Side-chain recognition between an antibody Fv and a plant diphosphatase

The target is an inorganic diphosphatase from Malvoideae.

Target sequence: MFSYCQHEYQVDRVLYSSVVYPHNYGFIPRTLCEDNDPLDCLVIMQEPVLPGCFLRARALGLMPMIDQGEKDDKIIAVCVDDPEYKHYTDIKDLPPHRLTEIRRFFEDYKKNENKEVAVDKFLPATAAVEAVQYSMDLYAEYIMQTLRR

Starting Fv, numbered sequentially along each chain: VH: EVQLVESGGDLVKPGGSLKLSCAASGFTSNFPIMSWVRQTPDKRLEWVATIKTVGSEKYYPDTVKGRFTISRDNAKNTLYLQMSSLKSEDTAMYYCTRAFMGRIYLFYFFGYWGQGTSVTVSS VL: NIMMTQSPSSLAVSAGEKVTMNCKSSQSIYSETYQDNALAWYQQKPGQSPKLLIYWASKRYSGVPDRFTGSGSGTDFTLTISSVQTEDLAVYYCHQGGSKGTYTFGGGTKLEIK

Predicted structure:
């Protein structure tokens, strides 16, 4: 897409909090996953941000992950306001060593906590966009059901 | 421990109606994608209905569309199948299933199965 | 609708032998978006509910022994049991989990142990 079939999810905010992650790590506001947590997002940009900062990001890909037998998918994104990365549109635009770094971090970090983690292949932007849309729809449905109670 | 327990299967005459229930327990997720799959006496498996986590999205094969309605009560962790205009071809063991890979939204694998409830449609 | 055809309909082997069974779809079930095939294999032992063995054509579900291997792509898929055990007596079903909300099963392959 083209513009109508490749909706770039504009994230209202992404909260970042971690000194152990290789990039800015947070979540996508107004999303909900099956475990009742917001959808996690790793934002690639030149600078780290303070915890609680909001960023505008574009989804590049989806990293499906199994954490202790549960699905724990991560969105890989770029900051749209970062001149270095704002032209990236798909996971294939990232250098392979960056993807290896991200995979190794999540697999190794969980081993140190005696947790089983399996990172599958990285999926393209179309899969990431679908995952974000689904998580936003689930959030909206949850809110609607809560208001009708 | 994950459990799916079906109930409501019965002997019914053609043209009749029946409502099946499936009680789900032991899941850590609150919004699973759920399905009904039936096994006919010749041992063939046939998908019957799917309801997504957001309960407004429901899918059926042409063989039951218009006659069967899937629904869910998330507060009770219960899945339903309302069957009407029953035919002898609907005779089967009806299984309640839950998707294993539901977060990857276009493709679903039936990771958890109940023990089934038997429906017989006979004059 | 995507039709799933399994072959053979039944087979009998001695314990310890290698078994191969096939599943063919009427059209490709490869997803460019997910870079994989939406195919699963289920095992149903006598008197039991089906159990998931293989998903995404080749990934073993939790607790499935290494002797079970799934392979294939596009329209042609294979389940292999490298050294059949007596407890593997079952009917095996392939299943496509299509993106349009339709799911179809093959007719099954019955495995018997001589």
């Amino acid at each position: 897409m083209f513009s109508y079939c490749q909706h770039e999810y504009q994230v209202d905010r992404v909260l970042y909090s971690s000194v152990v992650y290789p990039h800015n790590y947070g979540f996508i506001p107004r999303t909900l996953c099956e475990d009742n947590d917001p959808l996690d997002c790793l934002v690639i940009m030149q600078e780290p941000v303070l915890p609680g900062c909001f960023l505008r990001a574009r989804a590049l890909g989806l990293m499906p992950m199994i954490d202790q037998g549960e699905k724990d998918d991560k969105i890989i994104a770029v900051c749209v306001d970062d001149p270095e990365y704002k032209h990236y549109t798909d996971i294939k635009d990232l250098p392979p060593h960056r993807l290896t770094e991200i995979r190794r971090f999540f697999e190794d970090y969980k081993k140190n906590e005696n947790k089983e983690v399996a990172v599958d292949k990285f999926l393209p932007a179309t899969a990431a966009v679908e995952a974000v849309q689904y998580s936003m729809d689930l959030y909206a449905e949850y809110i609607m059901q809560t208001l009708r109670r | 421990e994950v459990q799916l327990v079906e109930s409501g299967g019965d002997l019914v005459k053609p043209g009749g109606s029946l409502k099946l229930s499936c009680a789900a327990s032991g899941f850590t997720s609150n919004f699973p994608i759920m399905s009904w799959v039936r096994q006919t006496p010749d041992k063939r498996l046939e998908w019957v209905a799917t309801i997504k986590t957001v309960g407004s999205e429901k899918y059926y094969p042409d063989t039951v569309k218009g006659r069967f309605t899937i629904s869910r009560d998330n507060a009770k962790n219960t899945l339903y199948l309302q069957m009407s205009s029953l035919k002898s071809e609907d005779t089967a063991m009806y299984y309640c299933t839950r998707a294993f890979m539901g977060r990857i939204y276009l493709f679903y694998f039936f990771g958890y199965w109940g023990q089934g409830t038997s429906v017989t449609v006979s004059s | 609708n995507i039709m799933m055809t399994q072959s053979p309909s039944s087979l009998a082997v001695s314990a310890g032998e290698k078994v191969t069974m096939n599943c063919k779809s009427s059209q490709s079930i490869y997803s460019e978006t997910y870079q994989d095939n939406a195919l699963a294999w289920y095992q149903q032992k006598p008197g039991q509910s089906p159990k998931l063995l293989i998903y995404w054509a080749s990934k073993r579900y939790s607790g499935v022994p290494d002797r079970f291997t799934g392979s294939g792509s596009g329209t042609d898929f294979t389940l292999t049991i490298s050294s059949v055990q007596t407890e593997d007596l079952a009917v095996y079903y392939c299943h496509q989990g299509g993106s349009k909300g339709t799911y179809t099963f093959g007719g099954g392959t019955k495995l018997e142990i001589k």

All structures and effects described here come from computational prediction of the binding interface, not from measurement.

The first mutant is VH p.Thr53Pro + p.Gly55Ser, in CDR-H2. Thr53 hydrogen-bonds to target Tyr134, while Gly55 has no steady partner. With these edits, the predicted interaction is reinforced, and the mutant becomes the reference. Pro53 packs against helical target residues Tyr134 and Leu138, and Ser55 grazes target Glu141. A nonpolar ring may suit this surface better than a hydroxyl, although the edits are not tested separately.

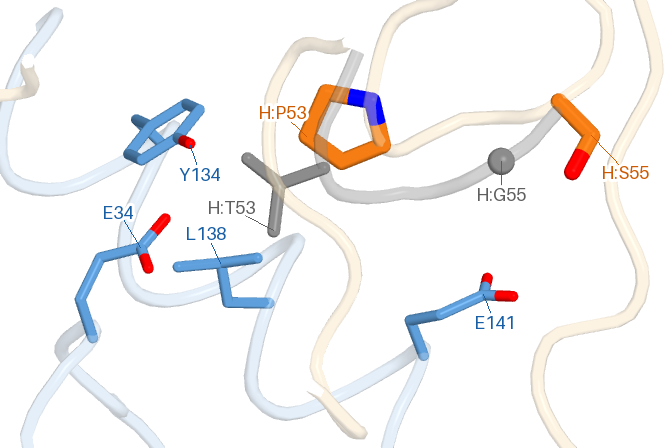
VH p.Thr53Pro + p.Gly55Ser near target Tyr134, Leu138 and Glu141, with old side chains gray, new ones orange and target residues blue. Only one of the repeated predictions is pictured each time, with dashes for its possible hydrogen bonds; some don't hold up in repeat predictions, and the text doesn't count them.

In VH p.Asn30Phe + p.Leu106Trp, the CDR-H1 asparagine starts out hydrogen-bonded to target Asn36 and resting on Tyr142, and the CDR-H3 leucine lies against target Glu130. Predicted binding stays about where it was, so the reference stands. Phe30 settles on target Cys33 and Glu34, and Trp106 finds no steady partner. The added bulk seems merely to exchange contacts.

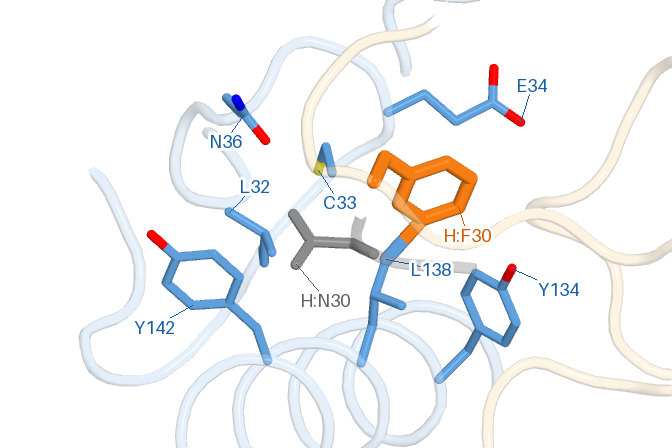
VH p.Asn30Phe near target Cys33, Glu34, Asn36 and Tyr142.

Next comes VH p.Met101Ser + VH p.Leu106Trp + VL p.Gln35Leu. In CDR-H3, Met101 touches target Glu34 and Tyr134, and Leu106 touches Glu130. In CDR-L1, Gln35 lies on target Lys121 and Leu123, with a backbone hydrogen bond to the lysine. This mutant should bind more avidly, by prediction, and becomes the reference. Ser101 and Trp106 only brush the target, whereas Leu35 keeps the glutamine's contacts and adds target Pro124. Leucine plausibly suits this nonpolar stretch of loop, but the credit belongs to all three edits.

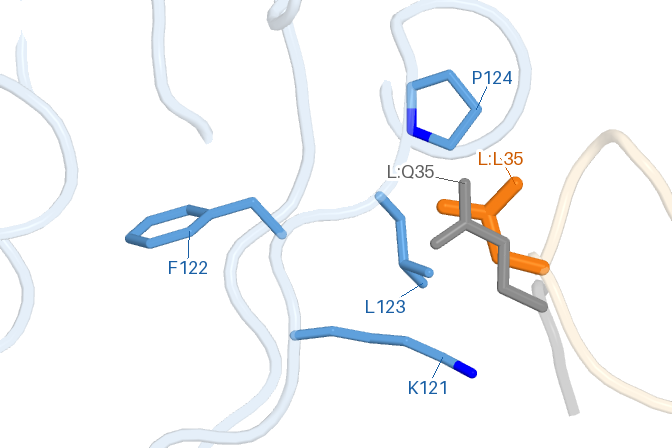
VL p.Gln35Leu beside target Lys121, Leu123 and Pro124.

VH p.Asn30Phe + p.Val54Thr replaces an asparagine that now skims target Leu32, Leu138 and Tyr142, and a valine packed against target Asp137. The modelled interaction is essentially undisturbed, and neither edit is kept. Phe30 only grazes target Asn36, and Thr54 only grazes Asp137, suggesting that little depends on these contacts.

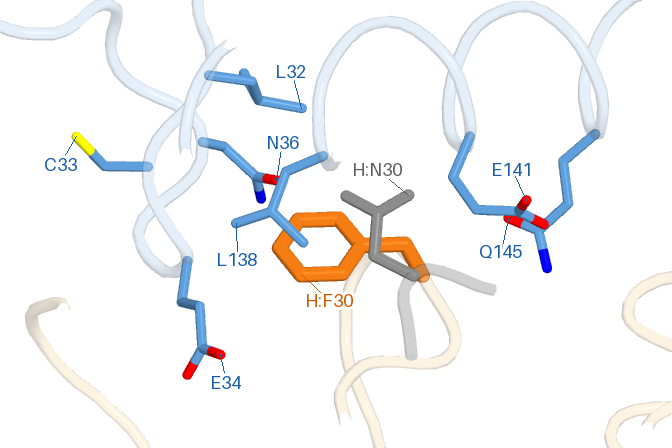
VH p.Asn30Phe near target Leu32, Asn36 and Leu138.

In VH p.Ile104Pro + VL p.Leu35Phe, the CDR-H3 isoleucine has faint contact with target Pro64 and Asp73, while the leucine covers target Lys121, Leu123 and Pro124. Predicted binding gets worse, and the reference stays. Phe35 keeps the same partners and Pro104 reaches target Glu130, but the pose shifts and VH Arg103 leaves target Cys33. Either the larger ring or the stiffer loop could be responsible.

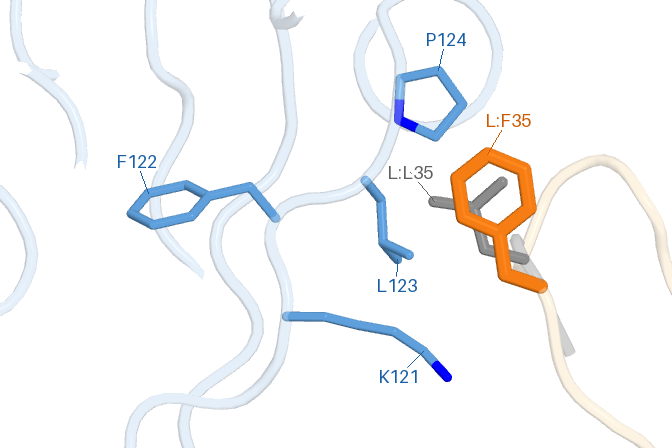
VL p.Leu35Phe beside target Lys121, Leu123 and Pro124.

VL p.Ile29Leu + p.Gly101Asp alters CDR-L1 and CDR-L3 residues with no steady target contact. The mutant is expected to bind much as the reference does and is set aside. Neither replacement engages the target, which probably explains why even a new charge is tolerated.

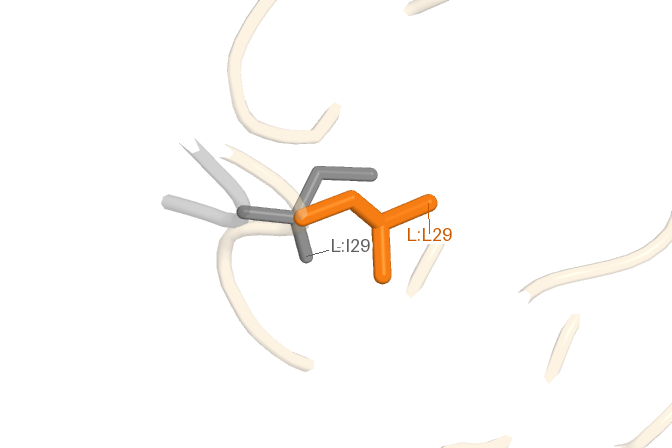
VL p.Ile29Leu, with no target residue close enough to draw.

VH p.Phe100Leu + p.Arg103Trp lies within CDR-H3. Phe100 rests on target Lys71, while Arg103 packs against target Cys33, Asp72 and Asp73 and forms salt bridges with Asp35 and Asp72. The computed interaction is largely unaffected, leaving the reference in place. Leu100 loses contact, but Trp103 hydrogen-bonds to target Asp73 and spreads across Cys33, Leu39, Leu62, Ala131 and Tyr134. Broad aromatic packing may compensate for the lost charge pairing.

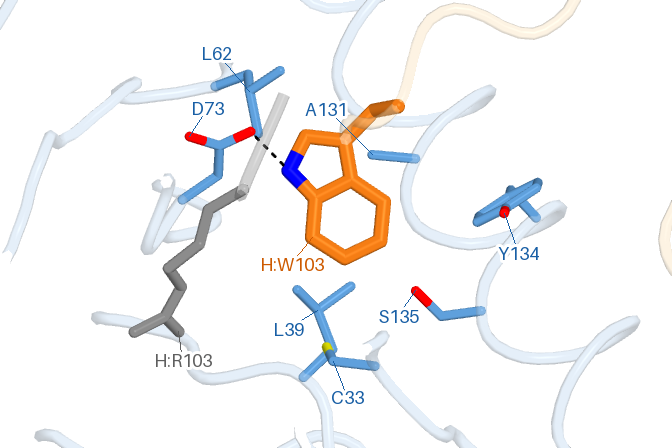
VH p.Arg103Trp among target Cys33, Leu39, Leu62, Asp73 and Tyr134, with the old binder laid onto the new pose.

VH p.Asn30Phe + p.Ile104Pro + p.Tyr108Arg changes three lightly engaged residues. Asn30 skims target Leu32, Leu138 and Tyr142, Ile104 skims Pro64 and Asp73, and Tyr108 skims Glu130. Predicted binding gets better, and this is the new reference. Phe30 packs on target Asn36 and Tyr142, Pro104 sits on helical Glu130, Ala131 and Tyr134, and Arg108 has no steady partner. Nearby, VH Ser101 gains a hydrogen bond to target Glu34, and VH Arg103 gains one to the target Lys71 backbone. Proline may help shape the loop, but both it and Phe30 have appeared before without a gain, so the benefit may depend on the combination.

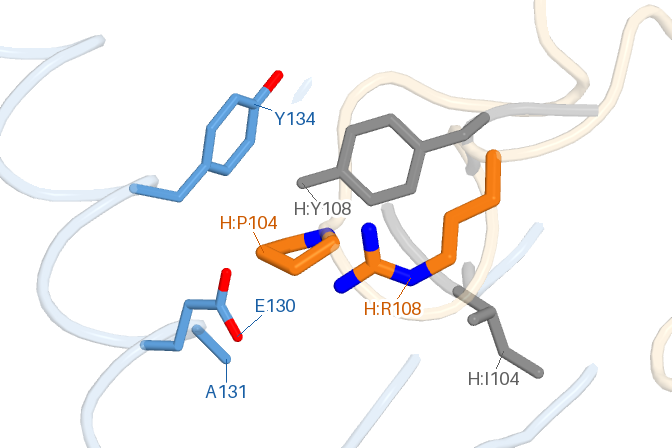
VH p.Ile104Pro + p.Tyr108Arg near target Glu130, Ala131 and Tyr134, with the old binder laid onto the new pose.

The next mutant is VH p.Val54Asn + VH p.Pro104Asp + VL p.Tyr34Lys. Val54 touches target Asp137, and Pro104 touches Glu130, Ala131 and Tyr134. Tyr34, in CDR-L1, lies on target Leu123 and Ala127 and hydrogen-bonds to Glu130. The mutant is predicted to bind far less avidly and is dropped. No reliable pose emerges, so its contacts are unknown. Aspartate near target Glu130 could be repelled, and lysine may be a poor substitute for the tyrosine ring.

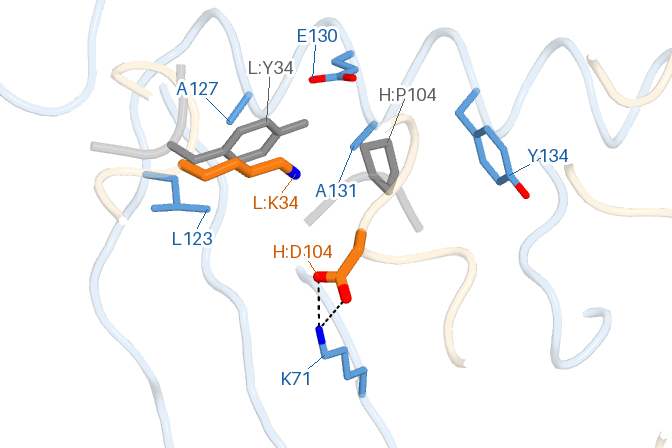
VL p.Tyr34Lys and VH p.Pro104Asp near target Leu123, Ala127, Glu130 and Tyr134.

VH p.Tyr105Phe + VL p.Tyr34Leu replaces two tyrosines. The first, in CDR-H3, packs against target Pro64 and Leu123; the second spans Leu123 and Ala127 and bonds to Glu130. With these edits, the predicted interaction is severely undermined, and the reference holds. Again no dependable pose is found. Both hydroxyls are gone, and losing the bond to target Glu130 is one plausible cause, though Tyr34 is never changed alone.

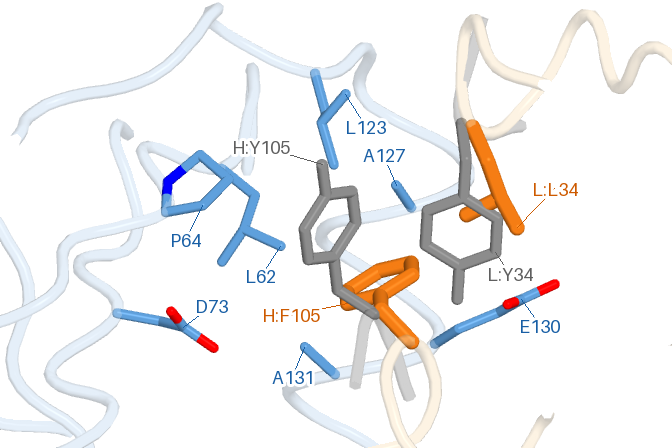
VH p.Tyr105Phe and VL p.Tyr34Leu near target Pro64, Leu123, Ala127 and Glu130.

VH p.Ile33Thr + VL p.Tyr61Ala involves CDR-H1 and CDR-L2 residues that lack steady target partners. Computed binding improves, and the mutant becomes the reference. The smaller replacements make no steady contact either, so the contacts do not explain the gain.

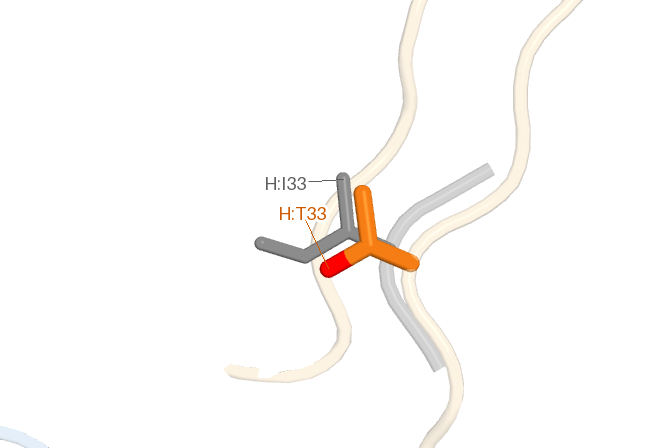
VH p.Ile33Thr, with no target residue near enough to show.

In VH p.Ser29Phe + p.Val54Thr + p.Glu57Ser, Ser29 initially brushes target Glu34, Val54 covers target Tyr134, Asp137 and Leu138, and Glu57 has no steady partner. The mutant should bind about as the reference does, by prediction, and is not retained. Phe29 and Ser57 stay clear of the target, while Thr54 keeps the valine's partners, probably because the two share a branched shape.

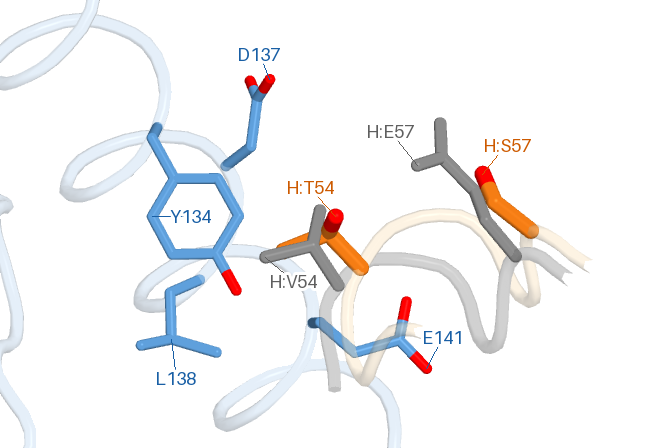
VH p.Val54Thr + p.Glu57Ser near target Tyr134, Asp137 and Leu138.

VH p.Phe31Tyr + VH p.Tyr105Gln + VL p.Leu35Phe follows. Phe31, in CDR-H1, makes no steady contact, Tyr105 rests on target Pro64 and Leu123, and Leu35 on target Pro124. The modelled interaction is greatly weakened, and the edits are discarded. Tyr31 reaches target Glu141, Gln105 hydrogen-bonds to Asp73, and Phe35 covers Lys121, Leu123 and Pro124. However, VH Trp106 loses its packing on target Ile66 and its own bond to Asp73, and VH Phe100 leaves target Lys71. Removing the Tyr105 ring may unsettle CDR-H3, although Phe35, present in an earlier decline, is also suspect.

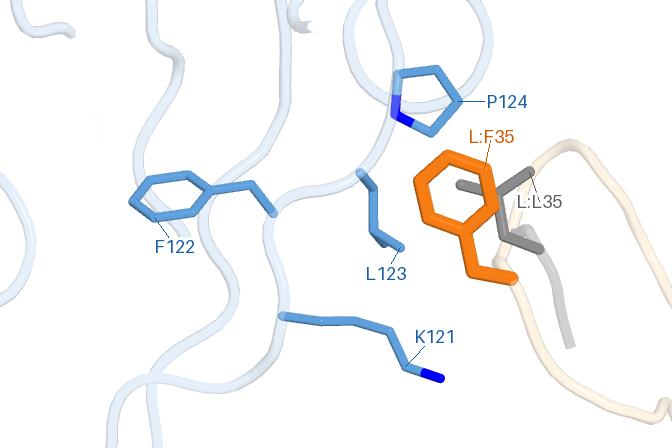
VL p.Leu35Phe against target Lys121, Leu123 and Pro124.

In VH p.Val54Thr + p.Phe107Thr, the valine again starts on target Tyr134, Asp137 and Leu138, and the CDR-H3 phenylalanine has no steady partner. Predicted binding remains roughly level, and the reference is unchanged. Thr54 keeps only target Asp137, and Thr107 stays unengaged, suggesting that both positions tolerate a small polar residue.

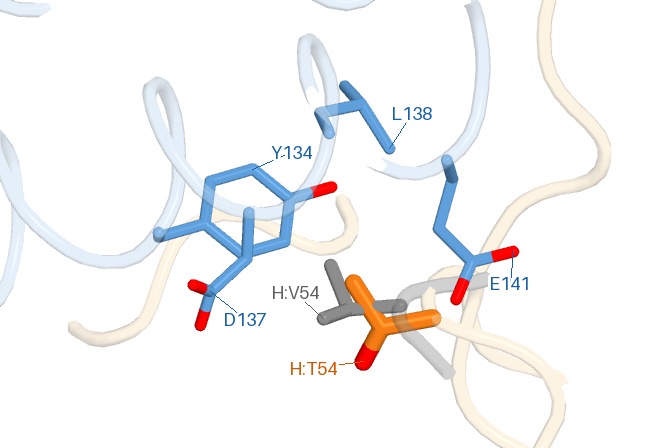
VH p.Val54Thr near target Tyr134, Asp137 and Leu138.

The best design is therefore the reference established by VH p.Ile33Thr + VL p.Tyr61Ala, with the earlier retained edits. It is predicted to bind far better than the starting Fv, with moderate confidence in its modelled interface.

Final Fv: VH: EVQLVESGGDLVKPGGSLKLSCAASGFTSFFPTMSWVRQTPDKRLEWVATIKPVSSEKYYPDTVKGRFTISRDNAKNTLYLQMSSLKSEDTAMYYCTRAFSGRPYWFRFFGYWGQGTSVTVSS VL: NIMMTQSPSSLAVSAGEKVTMNCKSSQSIYSETYLDNALAWYQQKPGQSPKLLIYWASKRASGVPDRFTGSGSGTDFTLTISSVQTEDLAVYYCHQGGSKGTYTFGGGTKLEIK

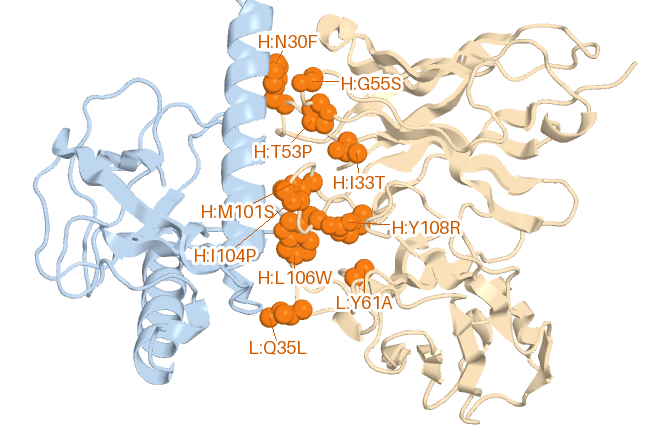
The final complex, with the target pale blue, the binder pale orange and side chains that differ from the start as orange spheres.

The predictions favor compact side chains against the target helix bearing Glu130, Tyr134 and Leu138: proline at VH 53 and 104, and valine or threonine at VH 54. CDR-H3 carries much of the remaining interface. VH Ser101 and the Gly102 backbone hydrogen-bond to target Glu34, VH 103 accepts a large arginine or tryptophan, and the rings of VH Tyr105 and Trp106 lie on target Pro64, with the tryptophan also reaching Ile66 and bonding to Asp73. In CDR-L1, VL Thr33 rests on target Thr126 and Ala127, tyrosine at VL 34 combines packing on Leu123 with a bond to Glu130, and leucine at VL 35 suits Pro124. Although these changes occur only in combinations, the predictions argue against replacing VL Tyr34 or VH Tyr105, enlarging VL Leu35 to phenylalanine, or introducing aspartate at VH 104 and asparagine at VH 54.